The target is a MarR family winged helix-turn-helix transcriptional regulator from Actinocorallia.

Target sequence: MDDEGAAERRRLIVLMRRLSAELDQLGHAFAKKHALHPTNVRAIFLIMEAGLVGAPITPGDLARKLGLTTAAVSSLLDRLEQADHLVRRSVPGDRRRVHLEVAPEAMKLAATFFHPLNTRLTRAMEDYSPEEMTAIERFLTDMTREVSGYREENS

Starting binder sequence: MSREELLLRFVIDSLSIIREAKNSGNTDLARELAVSFVIEYAALDDGDDEDIEAYKRAIRRVFAER

This is the structural model for those sequences.
């Protein structure tokens, strides 16, 4: 006899995978709509994140995070700069080193795409009680930790 | 509530959320929240580049705190 809890847990695993697939397809649709490769989109978000924490990323660090050669990253960065998506800045005290920053144009493009989605999701979340939201936050936090831990073990 | 008041409230609330995540040791979440909030701020502020840059600087100051 199947345990009711076991069936519920399996359904939740499937739902998480399905949500992940939908978000992935959305990211690919965004890239395709704007004539960008998904790697370019990922590069933009990595550069943005690094700048916001006060540790601007270098091309070498970006190559490592993307799993690309330095030549491939150089080509990617040239295209993004030509499209006004990023800016190269000199490091104070060492003009040979550059830091990467996301240009305002790329920020505005991301805002136009993601703001309507955020509005839809926030509105849908209004149907949940505070107690339900607390449990959901804990669930997502725990599942993210478990998946990340498994991924690190298999890297 | 005026647009300016909404933007100010957004900045105050978002910085508090980022700080709380950072201080509780959830550094990856704090970084991802910062990206999400800057993108949302850019949508709300209607593209004023100087305002967005000021907000980015405020975020950097949160990450520089001990």
């Amino acid at each position: 006899m199947d345990d009711e809890g076991a069936a519920e847990r399996r359904r939740l695993i499937v739902l998480m995978r399905r949500l992940s697939a939908e978000l992935d397809q959305l990211g690919h649709a965004f890239a395709k709509k704007h004539a960008l490769h998904p790697t370019n989109v990922r590069a933009i978000f990595l550069i943005m994140e690094a700048g916001l924490v006060g540790a601007p990323i270098t091309p070498g660090d970006l190559a490592r995070k993307l799993g690309l050669t330095t030549a491939a990253v150089s080509s990617l960065l040239d295209r993004l700069e030509q499209a006004d998506h990023l800016v190269r800045r000199s490091v104070p005290g060492d003009r040979r080193r550059v830091h990467l920053e996301v240009a305002p144009e790329a920020m505005k493009l991301a805002a136009t795409f993601f703001h309507p989605l955020n509005t839809r999701l926030t509105r849908a979340m209004e149907d949940y009680s505070p107690e339900e939201m607390t449990a959901i936050e804990r669930f997502l936090t725990d599942m993210t930790r478990e998946v990340s831990g498994y991924r690190e073990e298999n890297s | 509530m005026s647009r300016e008041e909404l933007l100010l409230r957004f900045v105050i609330d978002s910085l508090s959320i980022i700080r709380e995540a950072k201080n509780s040791g959830n550094t990856d979440l704090a970084r991802e929240l910062a990206v999400s909030f800057v993108i949302e701020y850019a949508a709300l502020d209607d593209g004023d580049d100087e305002d967005i840059e000021a907000y980015k600087r405020a975020i950097r100051r949160v990450f520089a705190e001990r």

All structures and outcomes here are computed rather than measured, with each edit's effect inferred from how a prediction rates the modelled interface.

What does Ile39Leu, in the binder's second helix, do to the starting design? The variant scores about the same, and the edit is not kept. Ile39 rests against the target's Phe45, Met48, Ala110 and Ala111. Leucine keeps these neighbours and adds the target's Met107, while the binder's Val38 loses touch with that methionine. This nonpolar patch seems to accept either of the two equally sized side chains.

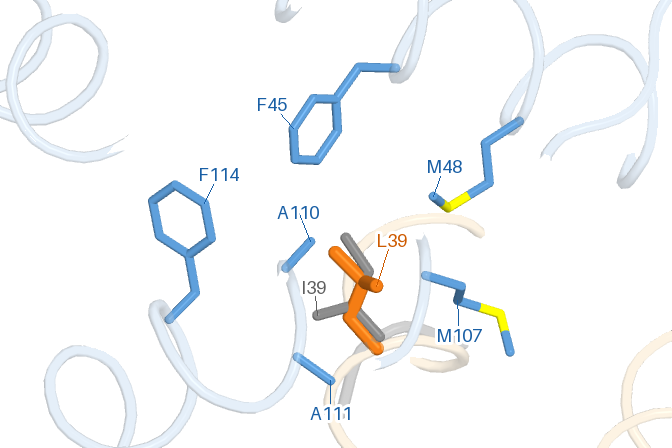
Ile39Leu beside the target's Phe45, Met48, Met107, Ala110, Ala111 and Phe114, with the old side chain gray, the new one orange and target residues blue. Each close-up shows one of several predicted models, with close polar atoms joined by dashes; only those that persist from model to model count as bonds in the text.

How does Ala43Met + Ile59Glu fare? It scores far below the starting design, which stays in place. Ala43, in the second helix, lies against the target's His115, and Ile59, in the third, against the target's Leu52. The variant cannot be placed reliably, so its contacts are unknown. Methionine might crowd a tight spot, or glutamate might put a charge against a hydrophobic surface, but the pair does not separate these possibilities.

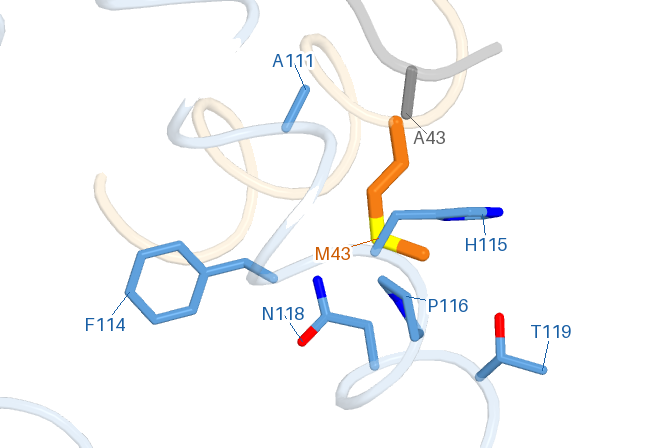
Ala43Met, with the variant laid onto the earlier design's pose, near the target's Ala111, Phe114, His115 and Asn118.

What follows from Glu40Ala + Arg60Met? The calculation strongly disfavors the pair, and it is dropped. In the starting design, Glu40 of the second helix hydrogen-bonds to the target's His115, while Arg60 of the third leans on the target's Leu52 and Gly54. Again the variant's position on the target is uncertain. Alanine cannot make the glutamate's hydrogen bond, a plausible cost, though the edit at 60 may contribute too.

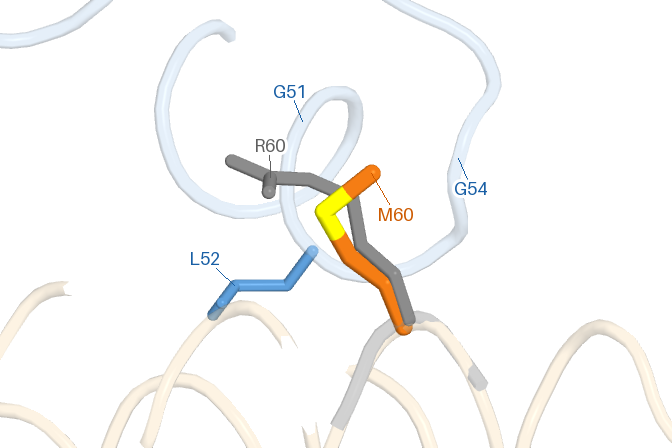
Arg60Met near the target's Gly51, Leu52 and Gly54.

How does Val38Phe + Ala42Val, both in the second helix, compare with the start? It is predicted to improve binding and becomes the best design so far. Phe38 retains the valine's contacts with the target's Leu52 and Met107 and also reaches Met48. Ala42 only grazed the target's Met107 and Ala111, whereas Val42 settles against Lys108 and Ala111. The binder's Ala34 and Arg60 lose contact with the target's Leu52. The larger nonpolar side chains probably fill the interface better, although neither can be credited alone.

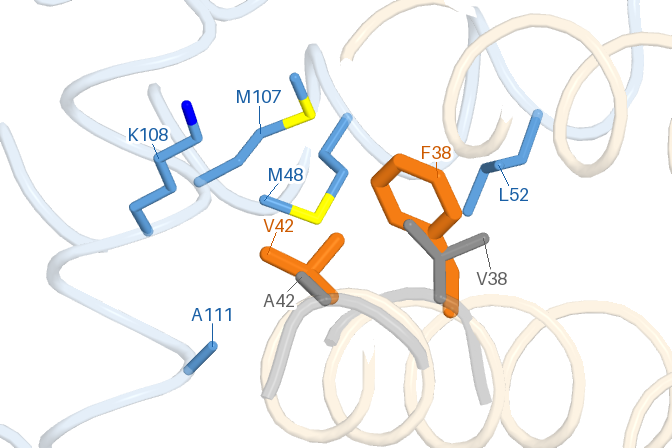
Val38Phe + Ala42Val with the target's Met48, Leu52, Met107, Lys108 and Ala111.

With those edits carried forward, what does Glu40Ala + Ile59Leu do? Predicted binding diminishes sharply, and the pair is discarded. In the best design so far, Glu40 hydrogen-bonds to the target's His115 and Asn118, while alanine only brushes His115. Leu59 meets the target's Leu52 as isoleucine did, and the binder's Lys56 shifts from that leucine to the target's Met107. The missing hydrogen bonds are the likelier cause, but this round does not isolate them.

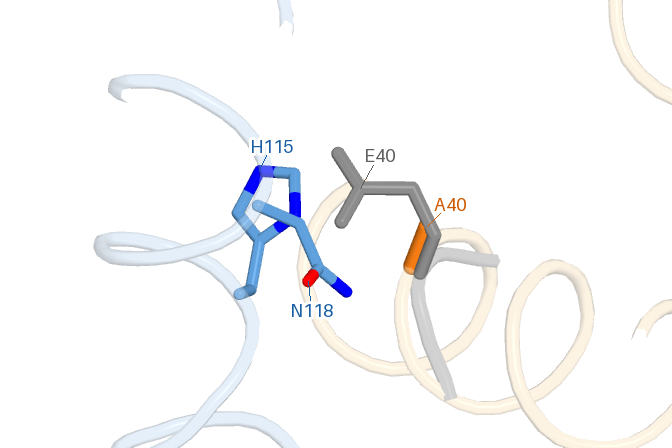
Glu40Ala beside the target's His115 and Asn118.

What is the effect of Arg31Tyr + Gly47Asn? This variant scores below the best design so far and is set aside. Arg31, in the second helix, lies along the target's Glu49 and Val53 and forms a salt bridge with Glu49. Tyrosine touches both but has no charge to pair with the glutamate. In the binder's loop, Gly47 skims the target's Lys108, and asparagine makes no lasting contact. Either the lost charge pair or the loss of a flexible loop glycine could be responsible.

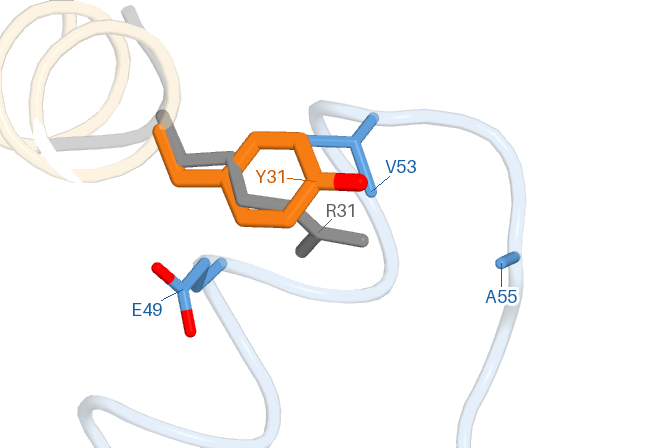
Arg31Tyr with the target's Glu49, Val53 and Ala55.

What happens with Phe38Trp? The edit is predicted to impair binding, so phenylalanine stays. Tryptophan touches the same target residues, Met48, Leu52 and Met107, and the contacts therefore do not explain the decline. Its larger ring system may fit less comfortably among them while reaching no new partner.

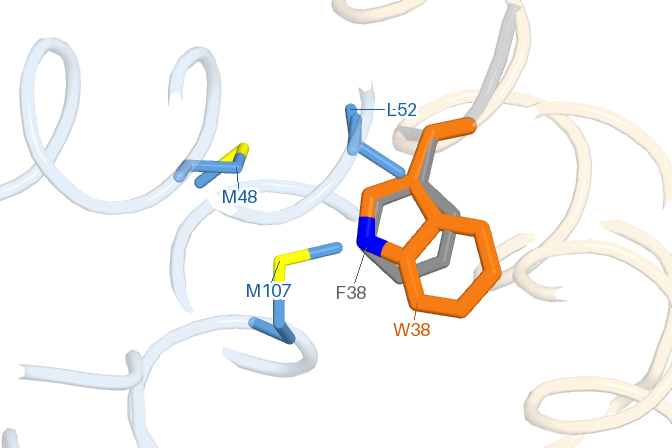
Phe38Trp among the target's Met48, Leu52 and Met107.

How does the calculation treat Phe63Val, near the end of the third helix? It disfavors the edit, which is not adopted. Both side chains touch the target's Val53, so the partner is unchanged. A short, branched valine presumably covers less of that nonpolar surface than a broad ring does, and it is also less suited to a helix.

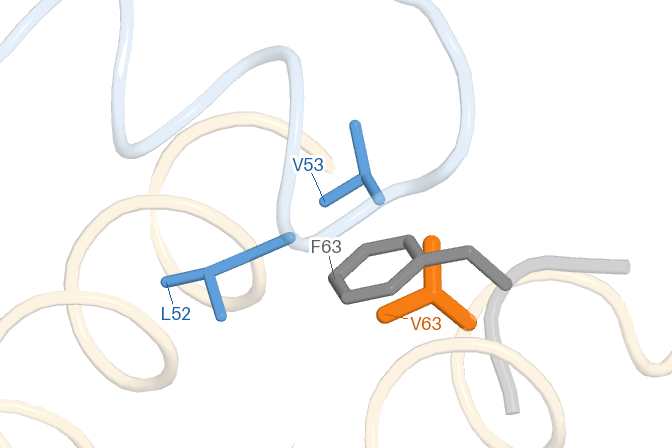
Phe63Val next to the target's Leu52 and Val53.

What about Phe63Ala at the same position? It scores far below the best design so far, and Phe63 remains. Alanine still touches the target's Val53, and the binder's Arg60 now does too, while the binder's Glu32 comes close to the like-charged Glu49 of the target. Alanine suits helices well, so the order of phenylalanine, then valine, then alanine points more to lost nonpolar bulk than to helix preference.

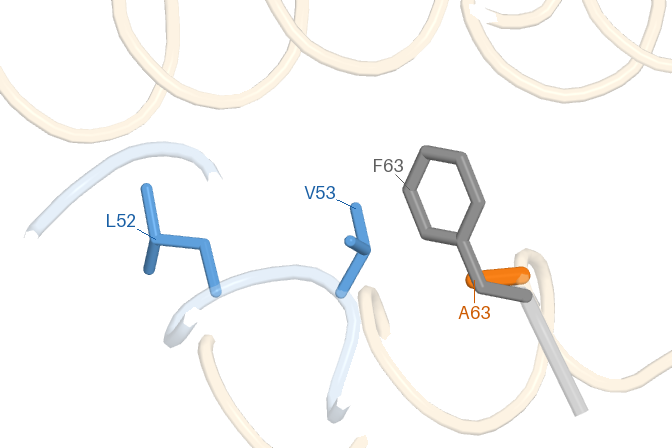
Phe63Ala next to the target's Leu52 and Val53.

What does Glu40Leu do on its own? A large loss of binding is predicted, and the edit is rejected. The glutamate's hydrogen bonds to the target's His115 and Asn118 disappear, along with its packing against His115, and leucine makes only glancing contact with Asn118. This round isolates position 40 and suggests that nonpolar bulk cannot replace a hydrogen-bond acceptor here. That reading also fits both variants carrying Glu40Ala.

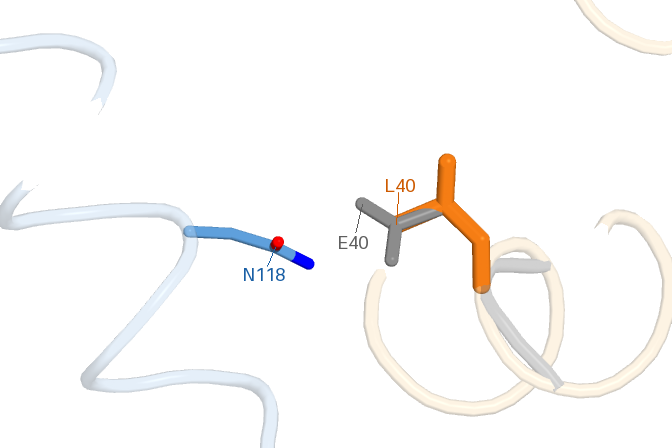
Glu40Leu near the target's Asn118, with the old binder laid onto the new pose.

How does Val42Glu + Leu44Met, both in the second helix, turn out? The calculation disfavors it, leaving the best design so far unchanged. Glu42 touches the target's Met107 in place of Lys108 and Ala111, forming no salt bridge with the lysine. Met44 gives up leucine's faint contact with the target's His115. The binder's Phe38 also loses the target's Met48, and its Lys56 loses Leu52. A charge at 42 may unsettle the nonpolar packing, though the edit at 44 cannot be excluded.

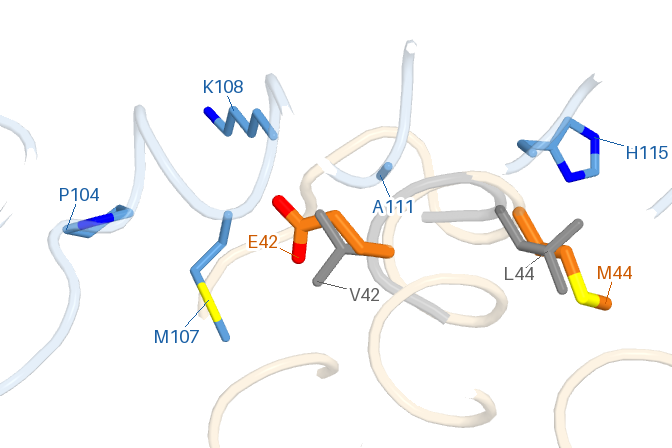
Val42Glu + Leu44Met near the target's Pro104, Met107, Lys108, Ala111 and His115.

What comes of Arg60Asn, in the third helix? It is predicted to boost binding and is carried forward in the best design so far. Arginine hydrogen-bonds to the backbone of the target's Gly51 and rests against Gly54. Asparagine gives up the Gly54 contact but bonds to the backbone of both Gly51 and Leu52. These lie near the end of a target helix, where backbone carbonyls often lack partners. A short amide may satisfy them with less loss of flexibility than a long arginine.

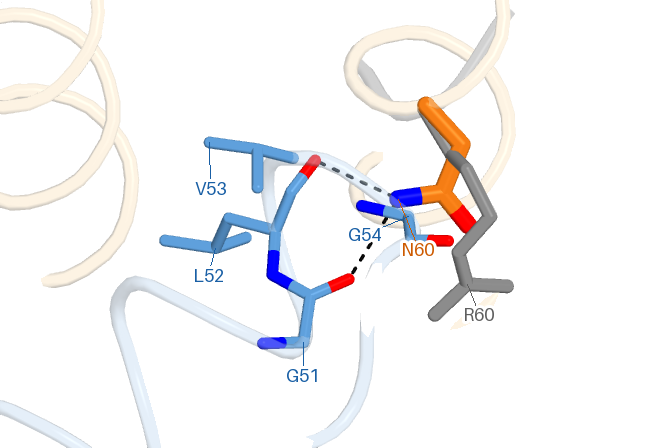
Arg60Asn with the target's Gly51, Leu52, Val53 and Gly54.

With Asn60 in place, what does Arg57Lys do? The prediction is essentially unchanged, and Arg57 stays. Neither side chain at this third-helix position is in regular contact with the target. The exchange also preserves the positive charge, so there is little for the interface to register.

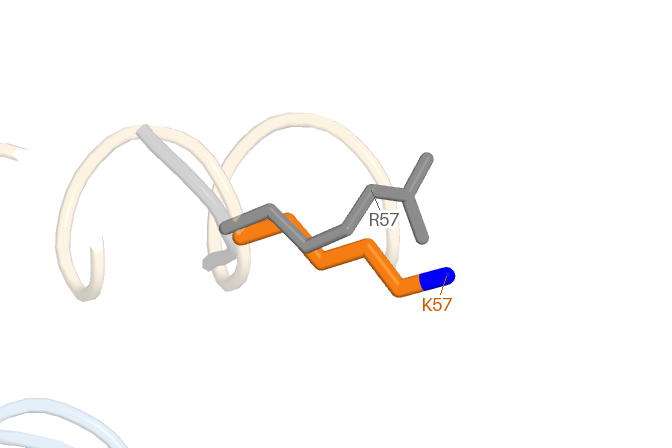
Arg57Lys, with no target residue close enough to be drawn.

How does Glu53Pro, also in the binder's third helix, compare? It scores level with the best design so far and is not kept. Neither residue engages the target. Proline often disrupts helices, but it may be tolerated here because it falls early in this one. A level interface prediction does not show that the binder's stability is unaffected.

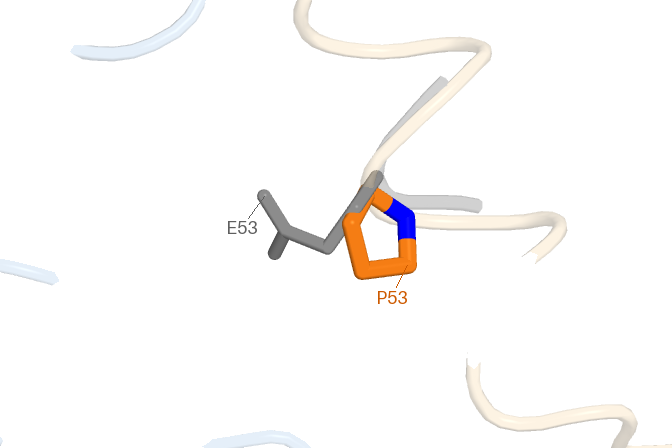
Glu53Pro, with no target residue near enough to appear.

What does Phe63Val do now that the binder carries Asn60? Predicted binding falls steeply, more than with the same edit earlier, and phenylalanine is retained. Valine still meets the target's Val53, but the binder's Asn60 loses its hydrogen bond to the backbone of the target's Gly51. Positions 60 and 63 are about a helical turn apart, so the ring may help hold the asparagine in position as well as covering nonpolar surface.

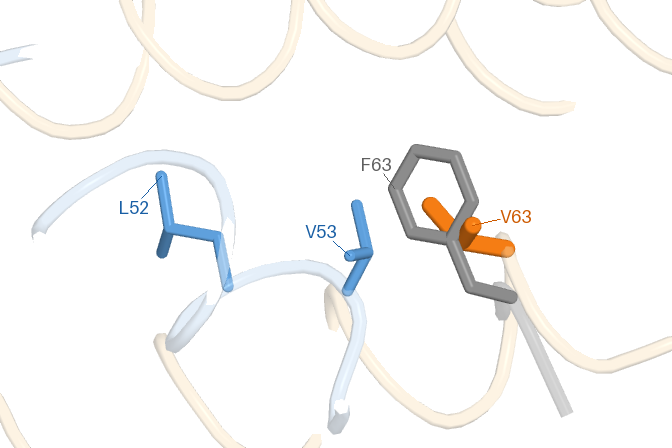
Phe63Val in the Asn60 design, beside the target's Leu52 and Val53.

What is the result of Ser16Gly, in the first helix? The calculation shows no real preference, so serine stays. Neither residue holds a contact with the target. Glycine tends to loosen a helix, but any such effect does not show in the predicted interface.

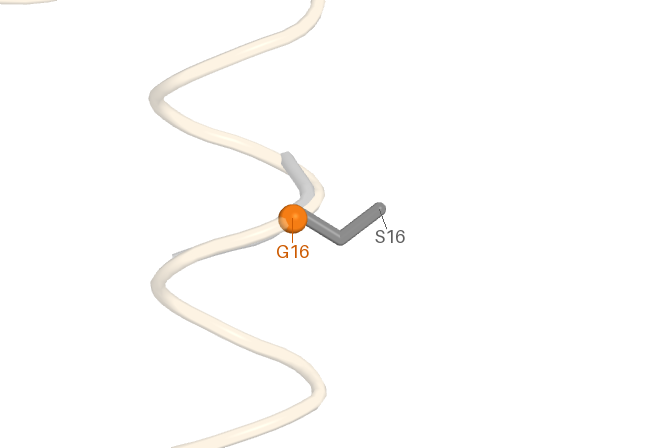
Ser16Gly, with no target residue within drawing distance.

Where does Arg31Glu + Leu44Phe land? It scores below the best design so far and is dropped. Glu31 lies against the target's Glu49 and Val53 as arginine did, but now sets one negative charge beside another. Phe44 loses leucine's light touch on the target's His115, while the binder's Glu40 gains contact with the target's Asn118. Repulsion is a reasonable explanation, and the earlier Arg31Tyr variant also lacked the positive charge, but both came with a second edit.

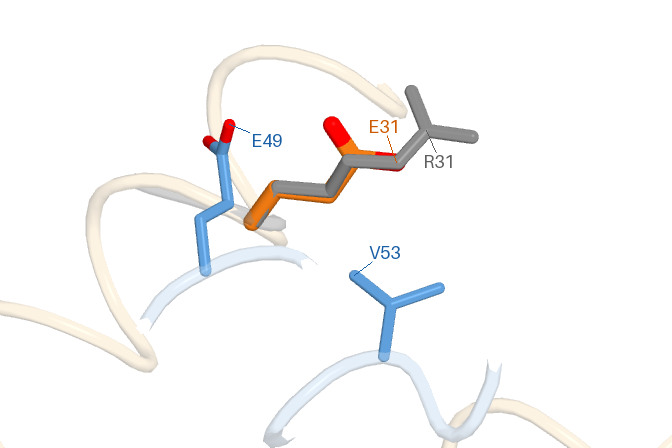
Arg31Glu beside the target's Glu49 and Val53.

What does Glu32Thr, in the second helix, change? Predicted binding stays about the same, and the edit is not taken up. Although it adjoins the binder's Arg31, position 32 has no persistent target contact with either side chain. Removing its charge therefore seems to matter little in this design.

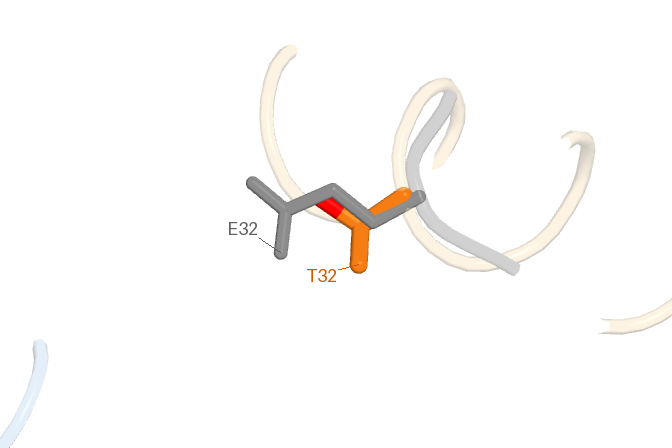
Glu32Thr, with no target residue close enough to be shown.

How does Phe38Leu + Val42Trp fare? The pair is predicted to impair binding severely and is rejected. Leu38 keeps the target's Leu52 and Met107 but no longer reaches Met48. Trp42 meets the target's Met107, Lys108 and Ala111, as valine does in the best design so far. The binder's Val35 trades the target's Leu52 for Met48, and its Asn60 loses the backbone hydrogen bonds to Gly51 and Leu52. Moving bulk from 38 to 42 may tilt the binder enough to disturb the third helix, though the edits' separate effects are unknown.

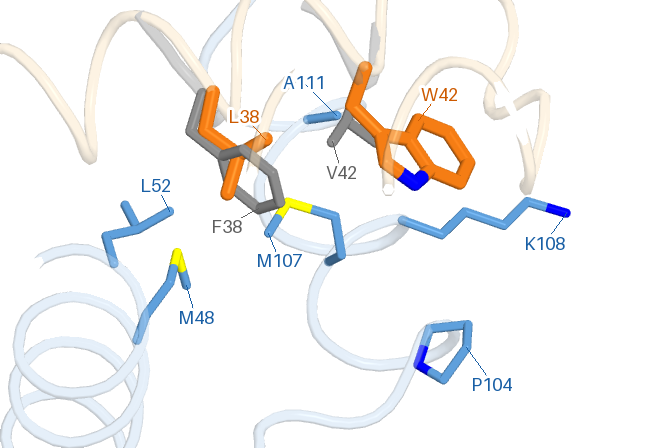
Phe38Leu + Val42Trp with the target's Met48, Leu52, Pro104, Met107, Lys108 and Ala111.

The best design overall carries Val38Phe + Ala42Val + Arg60Asn. It scores far above the starting design, and its interface is predicted with confidence.

Final binder sequence: MSREELLLRFVIDSLSIIREAKNSGNTDLARELAVSFFIEYVALDDGDDEDIEAYKRAINRVFAER

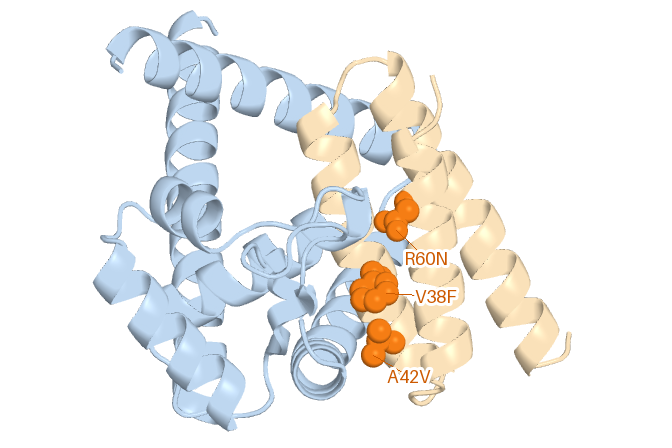
The whole final complex, with the target pale blue, the binder pale orange and the side chains that differ from the start as orange spheres.

Against this target, the predictions favor a well-fitted nonpolar centre with polar contacts on either side. The binder's Val35, Phe38, Ile39 and Val42 cover a surface formed by the target's Phe45, Met48, Leu52, Met107, Ala110 and Ala111. Phenylalanine at 38 with valine at 42 is the best pairing tried, and 39 accepts isoleucine or leucine. On the third helix, Lys56 and Ile59 meet the target's Leu52, and 63 does best with a large ring against the target's Val53.

The favored polar side chains are glutamate at 40, bonding to the target's His115 and Asn118, and asparagine at 60, bonding to the backbone of the target's Gly51 and Leu52. Arginine at 31 appears to suit the target's Glu49, though it is never edited alone.

The calculations argue against leucine at 40, tryptophan at 38 and small side chains at 63. With less certainty, since these edits come in pairs, they also discourage alanine at 40, glutamate at 31, 42 or 59, tryptophan at 42 and methionine in place of the small Ala43. The edits tried at 16, 32, 53 and 57, which do not engage the target, leave predicted binding much as it is.